The target is a Family 453 protein from Thermoproteaceae, or possibly one domain of it.

Target sequence: MCVTKELLLRFYAEVNFSWRVMAHYRILATYGKPLDYYITEEPWRLYEVLEKAMGRHNAELMLRILSDWLSKNGCATTPEELKKILSNKNYWK

Starting minibinder, 64 residues: METLKEIIFKIINEASDAYLYYLDENYEKNGSDEINFEEYPEARILNEILQILHKLMEKVEEEQ

Folding the sequences together gives this model.
């Protein structure tokens, strides 16, 4: 599996500032923790966290954007595969 | 009674919903997460608003 915490953190650092601000405050309001906490500590919950904080449509949009970014950065992944990876602890150690 | 922090959160949420609308439209049309501000001038304004709201929230949190 090429999706790693380090690659997700790089995406987070490079994503559009307005998107990052939105995600930060929505997730903080919903869970009391910022998005990068989930990337580092609980990446298997990332889809759940995004869906709860911003809704299914926007979470699916995020999967498409992240999948495209990952594919351009040496980790070819479909949005469907990414959803499974970000929803299942078995992919992570 | 809502606090200043809660009011700023509400405004951030509203501005971010509008931003996401334009991000989705731009992604469908142009295949990019970088919004074309000539096509969507409202999104440029929303970017500026979100920057201002972020700075304001930082100041509010420093005072607490």
């Amino acid at each position: 599996m090429c999706v790693t915490k380090e690659l997700l953190l790089r995406f987070y650092a490079e994503v559009n500032f307005s998107w990052r601000v939105m995600a930060h405050y929505r997730i903080l309001a919903t869970y009391g923790k910022p998005l990068d906490y989930y990337i580092t500590e609980e990446p298997w919950r990332l889809y759940e966290v995004l869906e709860k904080a911003m809704g299914r449509h926007n979470a699916e949009l995020m999967l498409r954007i992240l999948s495209d970014w990952l594919s351009k950065n040496g980790c070819a992944t479909t949005p469907e595969e990414l959803k499974k990876i970000l929803s299942n602890k078995n992919y992570w150690k | 009674m809502e606090t200043l922090k809660e009011i700023i959160f509400k405004i951030i949420n509203e501005a971010s919903d509008a931003y996401l609308y334009y991000l989705d439209e731009n992604y469908e049309k142009n295949g990019s997460d970088e919004i074309n501000f000539e096509e969507y001038p409202e999104a440029r304004i929303l970017n500026e608003i979100l920057q201002i709201l972020h700075k304001l929230m930082e100041k509010v949190e420093e005072e607490q």

The site was mostly helical, with one stretch running from Glu14 to Ala29 and another including His57, Asn58, Leu61, Arg64, Ile65 and Asp68. The binder met it with two helices and a connecting loop. Below, three-letter names denote target residues unless marked as the binder's, and spelled-out residues always belong to the binder.

All structures and changes in binding were computed, and none was measured. Each step made one or more swaps in the template, the best design up to that point.

## Step 1: positions 9, 19 and 50

The swaps were phenylalanine 9 to tyrosine and tyrosine 19 to phenylalanine in the first helix, and leucine 50 to alanine in the second. Phenylalanine 9 had rested on Tyr25 and Ala29, tyrosine 19 had hydrogen-bonded to Asn16 and touched Ser18 and Trp19, and leucine 50 had grazed Ser18 and Val21.

Adding these swaps was predicted to make little difference to binding, so the template stayed. Position 9 kept its partners, alanine touched Ser18, and the ring at 19 lost its hydrogen bond but reached Met22. Gains and losses may have cancelled.

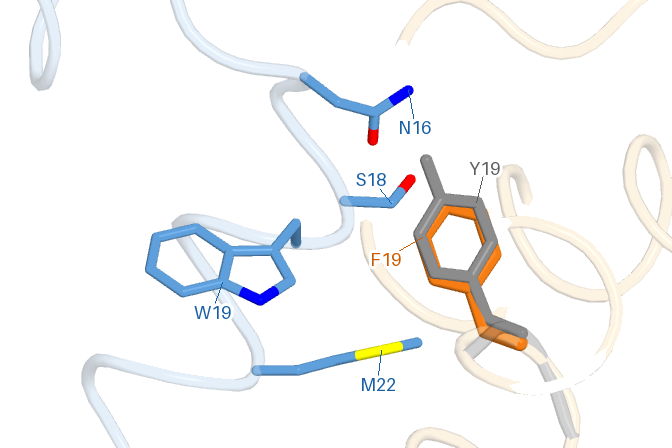
Tyrosine 19 to phenylalanine, with the old side chain gray, the new one orange, and target Asn16, Ser18, Trp19 and Met22 blue. In every panel, a dashed line is a polar contact in that particular model; only those that persist from model to model count as bonds in the text.

## Step 2: position 27

Tyrosine 27 to isoleucine replaced a first-helix ring that lay against Leu61, Arg64 and Ile65 and hydrogen-bonded to the Arg64 backbone.

The computed verdict was an impaired binder. It could not be placed reliably on the target, so its contacts were unknown. Isoleucine probably lacked the reach and hydroxyl that this position used.

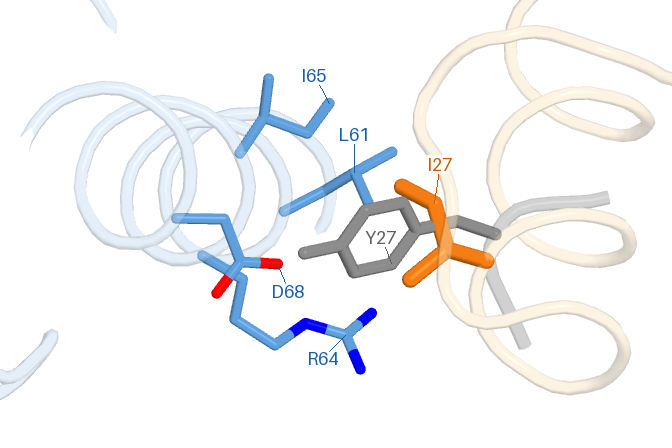
Tyrosine 27 to isoleucine, with target Leu61, Arg64, Ile65 and Asp68.

## Step 3: position 54

Histidine 54 to isoleucine changed a second-helix residue that touched Phe17, Val21 and Tyr25, with a hydrogen bond to the last.

Once isoleucine was in the sequence, predicted affinity was lower. It kept Phe17 and Val21 but lost Tyr25, suggesting that a branched chain spanned this patch less well than a flat ring.

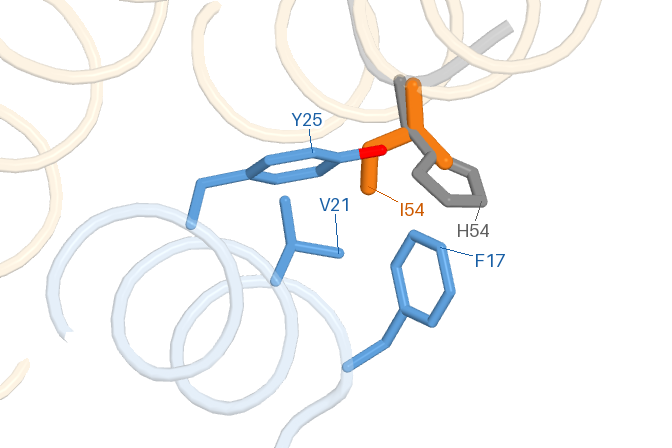
Histidine 54 to isoleucine, with target Phe17, Val21 and Tyr25.

## Step 4: position 9

Phenylalanine 9 to glutamine put a flexible amide where the ring had met Tyr25 and Ala29.

Against the target, this variant was modelled as a far better binder than the template, and replaced it. Glutamine kept both contacts and added a hydrogen bond to the Tyr25 backbone. Its ability to pack while offering a polar tip was the likely advantage.

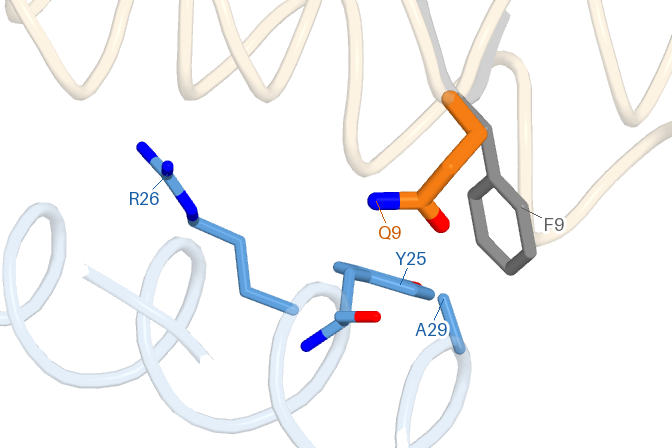
Phenylalanine 9 to glutamine, with target Tyr25, Arg26 and Ala29.

## Step 5: positions 19, 23 and 24

This step combined tyrosine 19 to histidine, leucine 23 to valine and aspartate 24 to leucine, all in the first helix. Tyrosine had engaged Asn16, Ser18 and Trp19, and leucine had touched Leu61 and Ile65. Aspartate had sat against Leu61, hydrogen-bonding to His57 and forming a salt bridge with Arg64.

Adding the three was expected to make binding far weaker. No dependable arrangement of the complex emerged. Leucine cannot supply aspartate's polar bonds, but any of the swaps could have contributed.

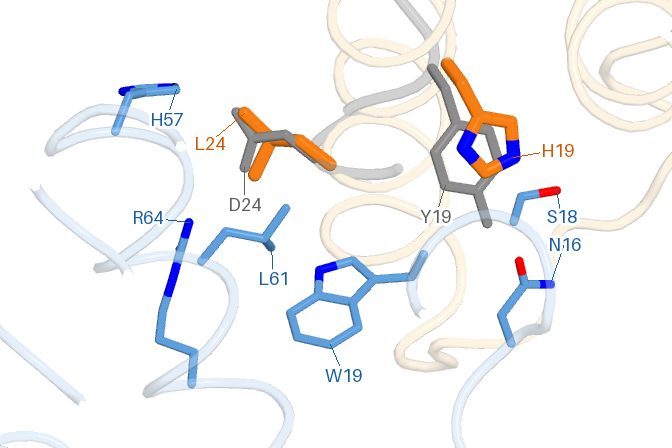
Aspartate 24 to leucine and tyrosine 19 to histidine, with target Asn16, Ser18, Trp19, His57, Leu61 and Arg64.

## Step 6: position 24

Aspartate 24 to glutamate lengthened the acid facing His57, Leu61 and Arg64.

The predicted verdict was a roughly equivalent binder, and the template stayed. Glutamate kept the His57 hydrogen bond and added packing there, perhaps offsetting the loss of the Arg64 salt bridge.

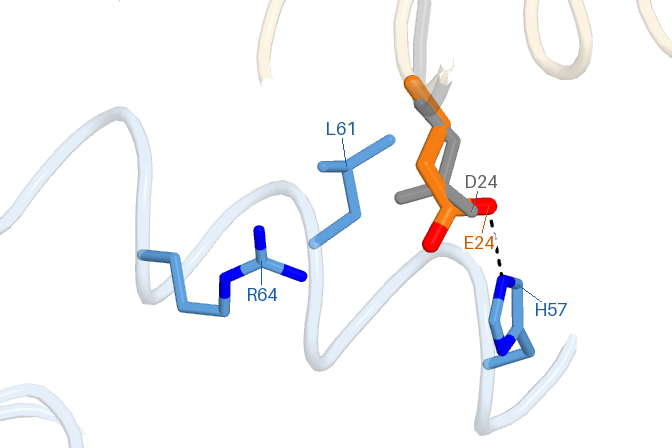
Aspartate 24 to glutamate, with target His57, Leu61 and Arg64.

## Step 7: positions 20, 23 and 54

The swaps were leucine 20 to phenylalanine, leucine 23 to valine and histidine 54 to serine. Leucine 20 had touched Met22 and Asn58 from the first helix, and leucine 23 had touched Leu61 and Ile65. Histidine had met Phe17 and Val21 and hydrogen-bonded to Tyr25.

With these in the sequence, computed affinity was far lower. Phenylalanine additionally reached Trp19, Leu61 and Met62, while valine lost Ile65 and serine lost the Tyr25 bond. Those losses or crowding by the ring might have been responsible.

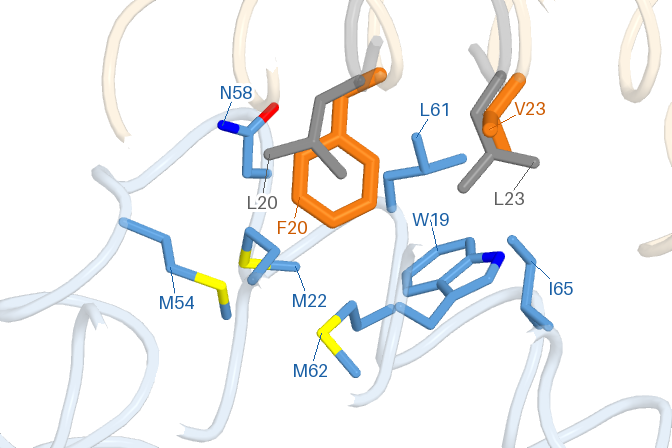
Leucine 20 to phenylalanine and leucine 23 to valine, with target Trp19, Met22, Asn58, Leu61, Met62 and Ile65.

## Step 8: positions 9, 12 and 13

Glutamine 9 to leucine, isoleucine 12 to phenylalanine and asparagine 13 to glutamate altered one turn of the first helix. Glutamine had engaged Tyr25 and Ala29, isoleucine had touched Tyr25, and asparagine's backbone had hydrogen-bonded to Arg26.

This variant was modelled as a far worse binder than the template. Phenylalanine spread onto Val21 and Met22 and glutamate paired with Arg26, but the hydrogen bonds at 9 and 13 disappeared. Returning to a hydrophobic residue at 9 may have hurt, though that swap was not isolated.

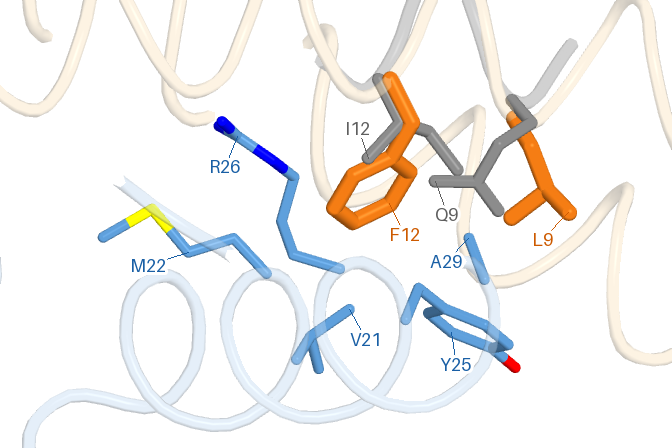
Glutamine 9 to leucine and isoleucine 12 to phenylalanine, with target Val21, Met22, Tyr25, Arg26 and Ala29.

## Step 9: positions 24, 28 and 47

Aspartate 24 to glutamate came with glutamate 28 to aspartate and asparagine 47 to aspartate. Position 24 had engaged His57, Leu61 and Arg64, while 28, a turn further on, had no steady partner. Asparagine 47, in the second helix, had hydrogen-bonded to Ser18.

Adding these swaps was predicted to tighten binding, and all three entered the template. Both 24 and 28 formed salt bridges with Arg64, and aspartate 47 bonded to Ser18 through side chain and backbone. Since glutamate 24 alone had changed little, the gain probably required at least one of the others.

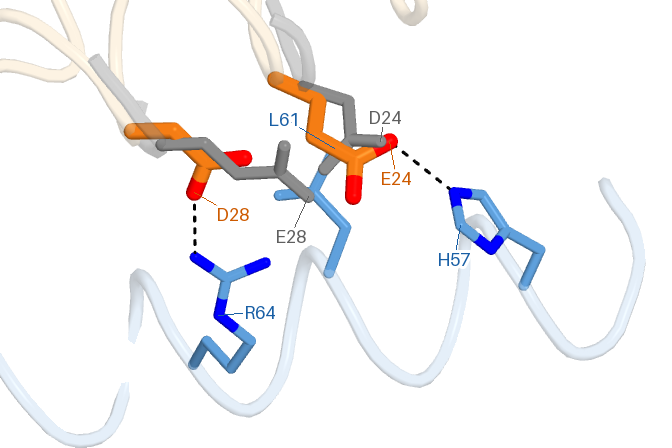
Aspartate 24 to glutamate and glutamate 28 to aspartate, with target His57, Leu61 and Arg64.

## Step 10: position 13

Asparagine 13 to tyrosine enlarged a residue that lay against Arg26 and hydrogen-bonded to it through its own backbone.

The computed verdict was a severely impaired binder. Tyrosine kept both interactions, but glutamine 9 lost its hold on Tyr25 and Ala29. The bulky ring seemed to disturb its neighbour a turn away.

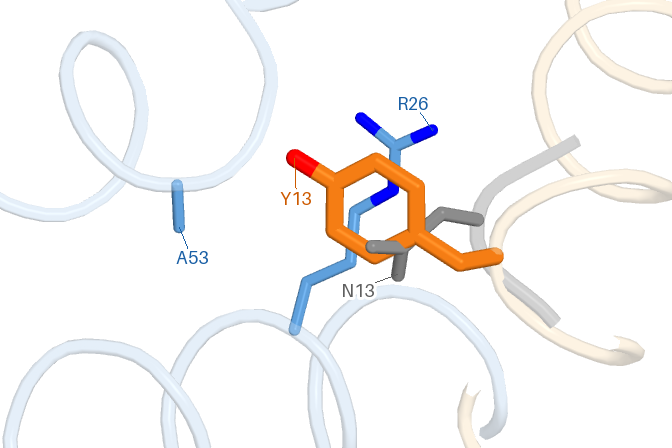
Asparagine 13 to tyrosine, with target Arg26 and Ala53.

## Step 11: position 9

Glutamine 9 to asparagine shortened the amide that touched Tyr25 and Ala29 and bonded to the Tyr25 backbone.

Once asparagine was in place, predicted affinity was lower. It only brushed Tyr25, suggesting that an amide needed glutamine's length to be useful here.

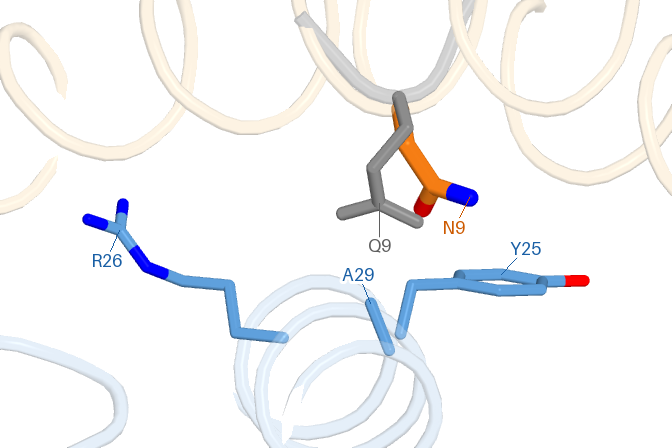
Glutamine 9 to asparagine, with target Tyr25, Arg26 and Ala29.

## Step 12: positions 19, 28 and 50

The swaps were tyrosine 19 to lysine, aspartate 28 to glutamate and leucine 50 to phenylalanine. Tyrosine had bonded to Asn16, aspartate had paired with Arg64, and both tyrosine and leucine had touched Ser18.

Against the target, this variant was expected to be a far worse binder than the template. Its position was too uncertain for contacts to explain why.

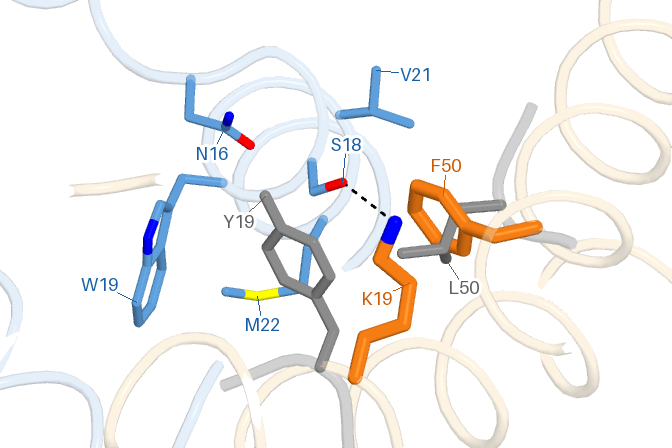
Leucine 50 to phenylalanine and tyrosine 19 to lysine, with target Asn16, Ser18, Trp19, Val21 and Met22.

## Step 13: positions 13, 18 and 24

Asparagine 13 to aspartate, alanine 18 to glutamate and glutamate 24 to serine all fell in the first helix. Asparagine had engaged Arg26, alanine had no regular partner, and glutamate had contacted His57, Leu61 and Arg64.

Adding them was predicted to weaken binding greatly. Aspartate gained a salt bridge with Arg26, position 18 still made no steady contact, and serine kept the His57 bond but lost Arg64. That lost charge pair was one plausible cause.

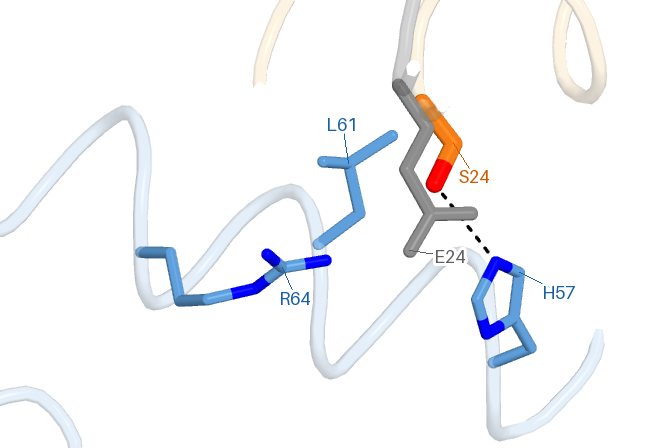
Glutamate 24 to serine, with target His57, Leu61 and Arg64.

## Step 14: position 54

Histidine 54 to phenylalanine exchanged the polar ring that touched Phe17 and Val21 and bonded to Tyr25 for a nonpolar one.

The modelled verdict was an improved binder, which became the template. Phenylalanine lay across Val21, Met22 and Tyr25, and aspartate 33 in the loop gained hydrogen bonds to Asn16. A better fit to this hydrophobic patch probably outweighed the losses, which included the bond from glutamine 9 to the Tyr25 backbone.

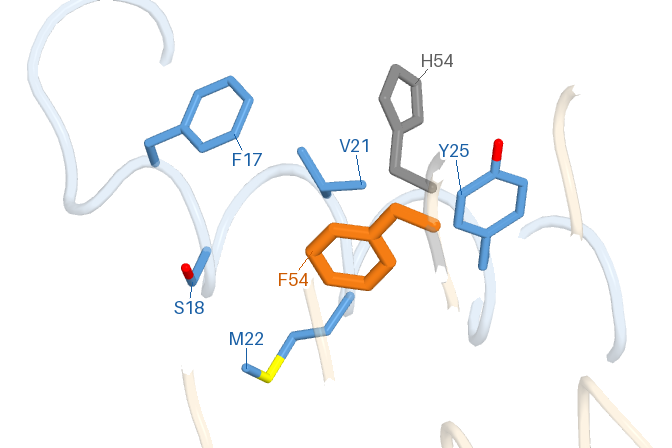
Histidine 54 to phenylalanine, with target Phe17, Ser18, Val21, Met22 and Tyr25.

## Step 15: position 54

Phenylalanine 54 to glycine removed the side chain covering Val21, Met22 and Tyr25.

With glycine in the sequence, computed affinity was lower. Only glancing contact with Val21 and Tyr25 remained there. The uncovered patch was the likely cost, and glycine also tends to loosen helices.

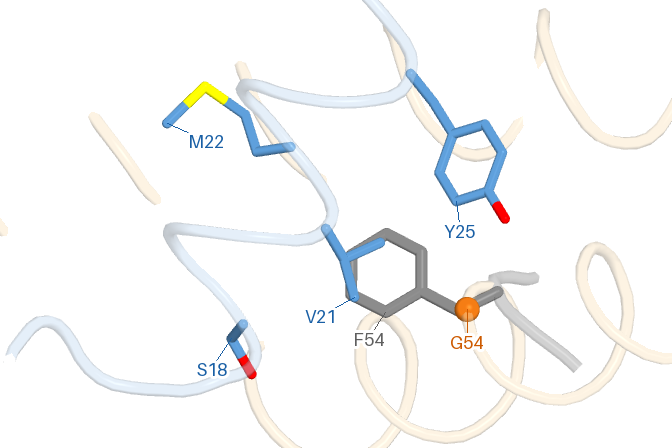
Phenylalanine 54 to glycine, with target Ser18, Val21, Met22 and Tyr25.

## Step 16: position 17

Aspartate 17 to tyrosine replaced a first-helix acid that formed a salt bridge with Arg26 and a hydrogen bond with Asn58.

This variant was predicted to be a far worse binder than the template. Tyrosine found no lasting partner, suggesting that the small, charged link between the site's two stretches mattered.

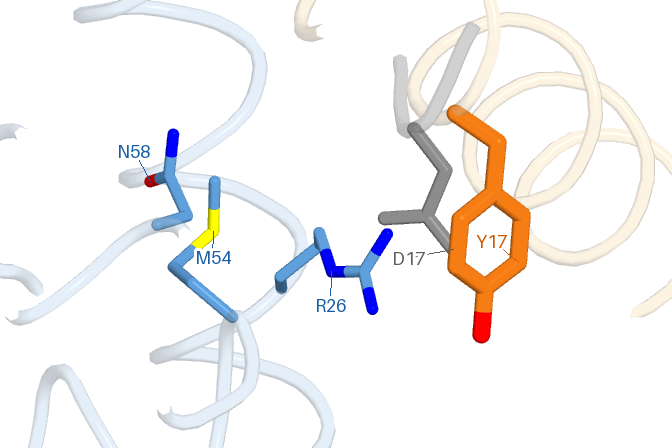
Aspartate 17 to tyrosine, with target Arg26, Met54 and Asn58.

## Step 17: positions 28, 34 and 61

The swaps were aspartate 28 to glutamate, glutamate 34 to lysine in the loop, and glutamate 61 to leucine late in the second helix. The old residues had, respectively, paired with Arg64, touched Asn16, and skimmed Tyr25 and Leu28.

Adding these was expected to leave binding about the same, and the template stayed. Glutamate 28 lost the salt bridge, lysine bonded to the Glu14 backbone, and leucine settled on Tyr25. These effects may have balanced.

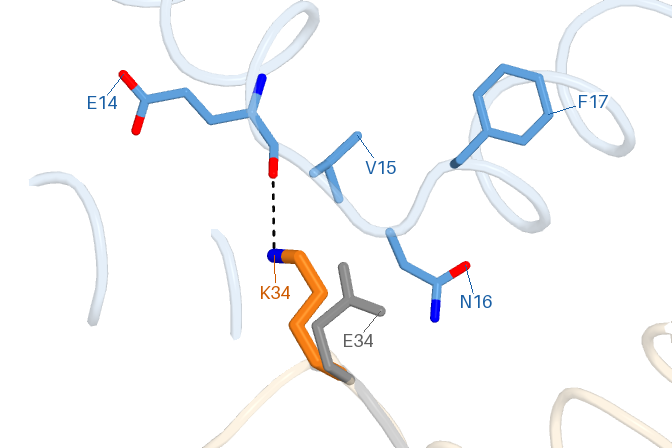
Glutamate 34 to lysine, with target Glu14, Val15, Asn16 and Phe17.

## Step 18: position 13

Asparagine 13 to tyrosine was repeated in the template carrying phenylalanine 54, where asparagine still engaged Arg26.

The computed verdict was an impaired binder. Tyrosine bonded to Thr30 and the Arg26 backbone, but glutamine 9 again lost Tyr25 and Ala29. This supported the idea that a bulky ring at 13 unsettled position 9.

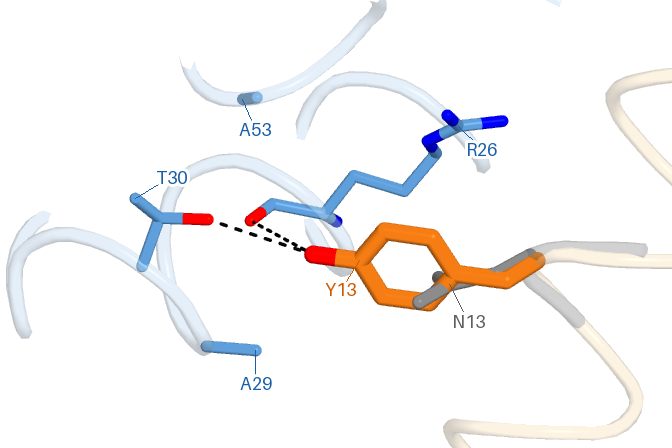
Asparagine 13 to tyrosine, with target Arg26, Ala29, Thr30 and Ala53.

## Step 19: position 54

Phenylalanine 54 to tyrosine added a hydroxyl to the ring lying on Val21, Met22 and Tyr25.

Once tyrosine was in the sequence, predicted affinity was far lower. The ring kept its partners and bonded to the Met22 backbone, while glutamine 51 lost a hydrogen bond to Ser18. Burying the hydroxyl may have been costly, but the contacts did not account well for so large a drop.

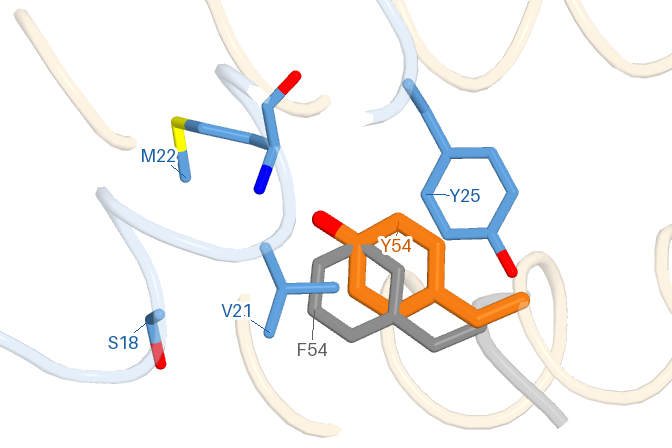
Phenylalanine 54 to tyrosine, with target Ser18, Val21, Met22 and Tyr25.

## The resulting design

The best design came from step 14 and was predicted to bind far better than the start, with a confidently modelled interface. It carried phenylalanine 9 to glutamine, aspartate 24 to glutamate, glutamate 28 to aspartate, asparagine 47 to aspartate and histidine 54 to phenylalanine.

Final sequence: METLKEIIQKIINEASDAYLYYLEENYDKNGSDEINFEEYPEARILDEILQILFKLMEKVEEEQ

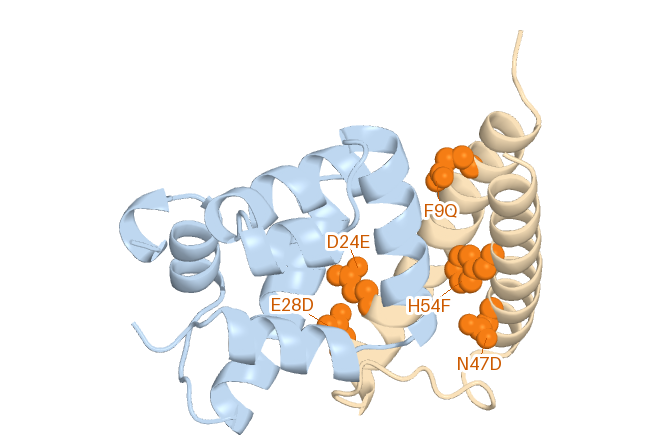
The final complex, with the target pale blue, the binder pale orange, and side chains that differ from the start as orange spheres.

## What the target wanted

The clearest preferences came from single swaps. The predictions favored binder Gln9, a polar side chain long enough to reach Tyr25 and Ala29, and binder Phe54, a nonpolar ring over Val21, Met22 and Tyr25. They also favored keeping the compact binder Asn13 beside Arg26, the acidic binder Asp17 between Arg26 and Asn58, and the aromatic binder Tyr27 on Ile65. Acids at binder positions 24 and 28 facing Arg64, and at 47 facing Ser18, were favored as a group.

The predictions argued against asparagine at binder position 9, tyrosine at 13 or 17, isoleucine at 27, and isoleucine, glycine or tyrosine at 54. Both variants that removed the acid at 24 also fared badly, though each carried other swaps. Extra contacts alone were a poor guide, since several variants gained packing or hydrogen bonds and were still predicted to bind more weakly.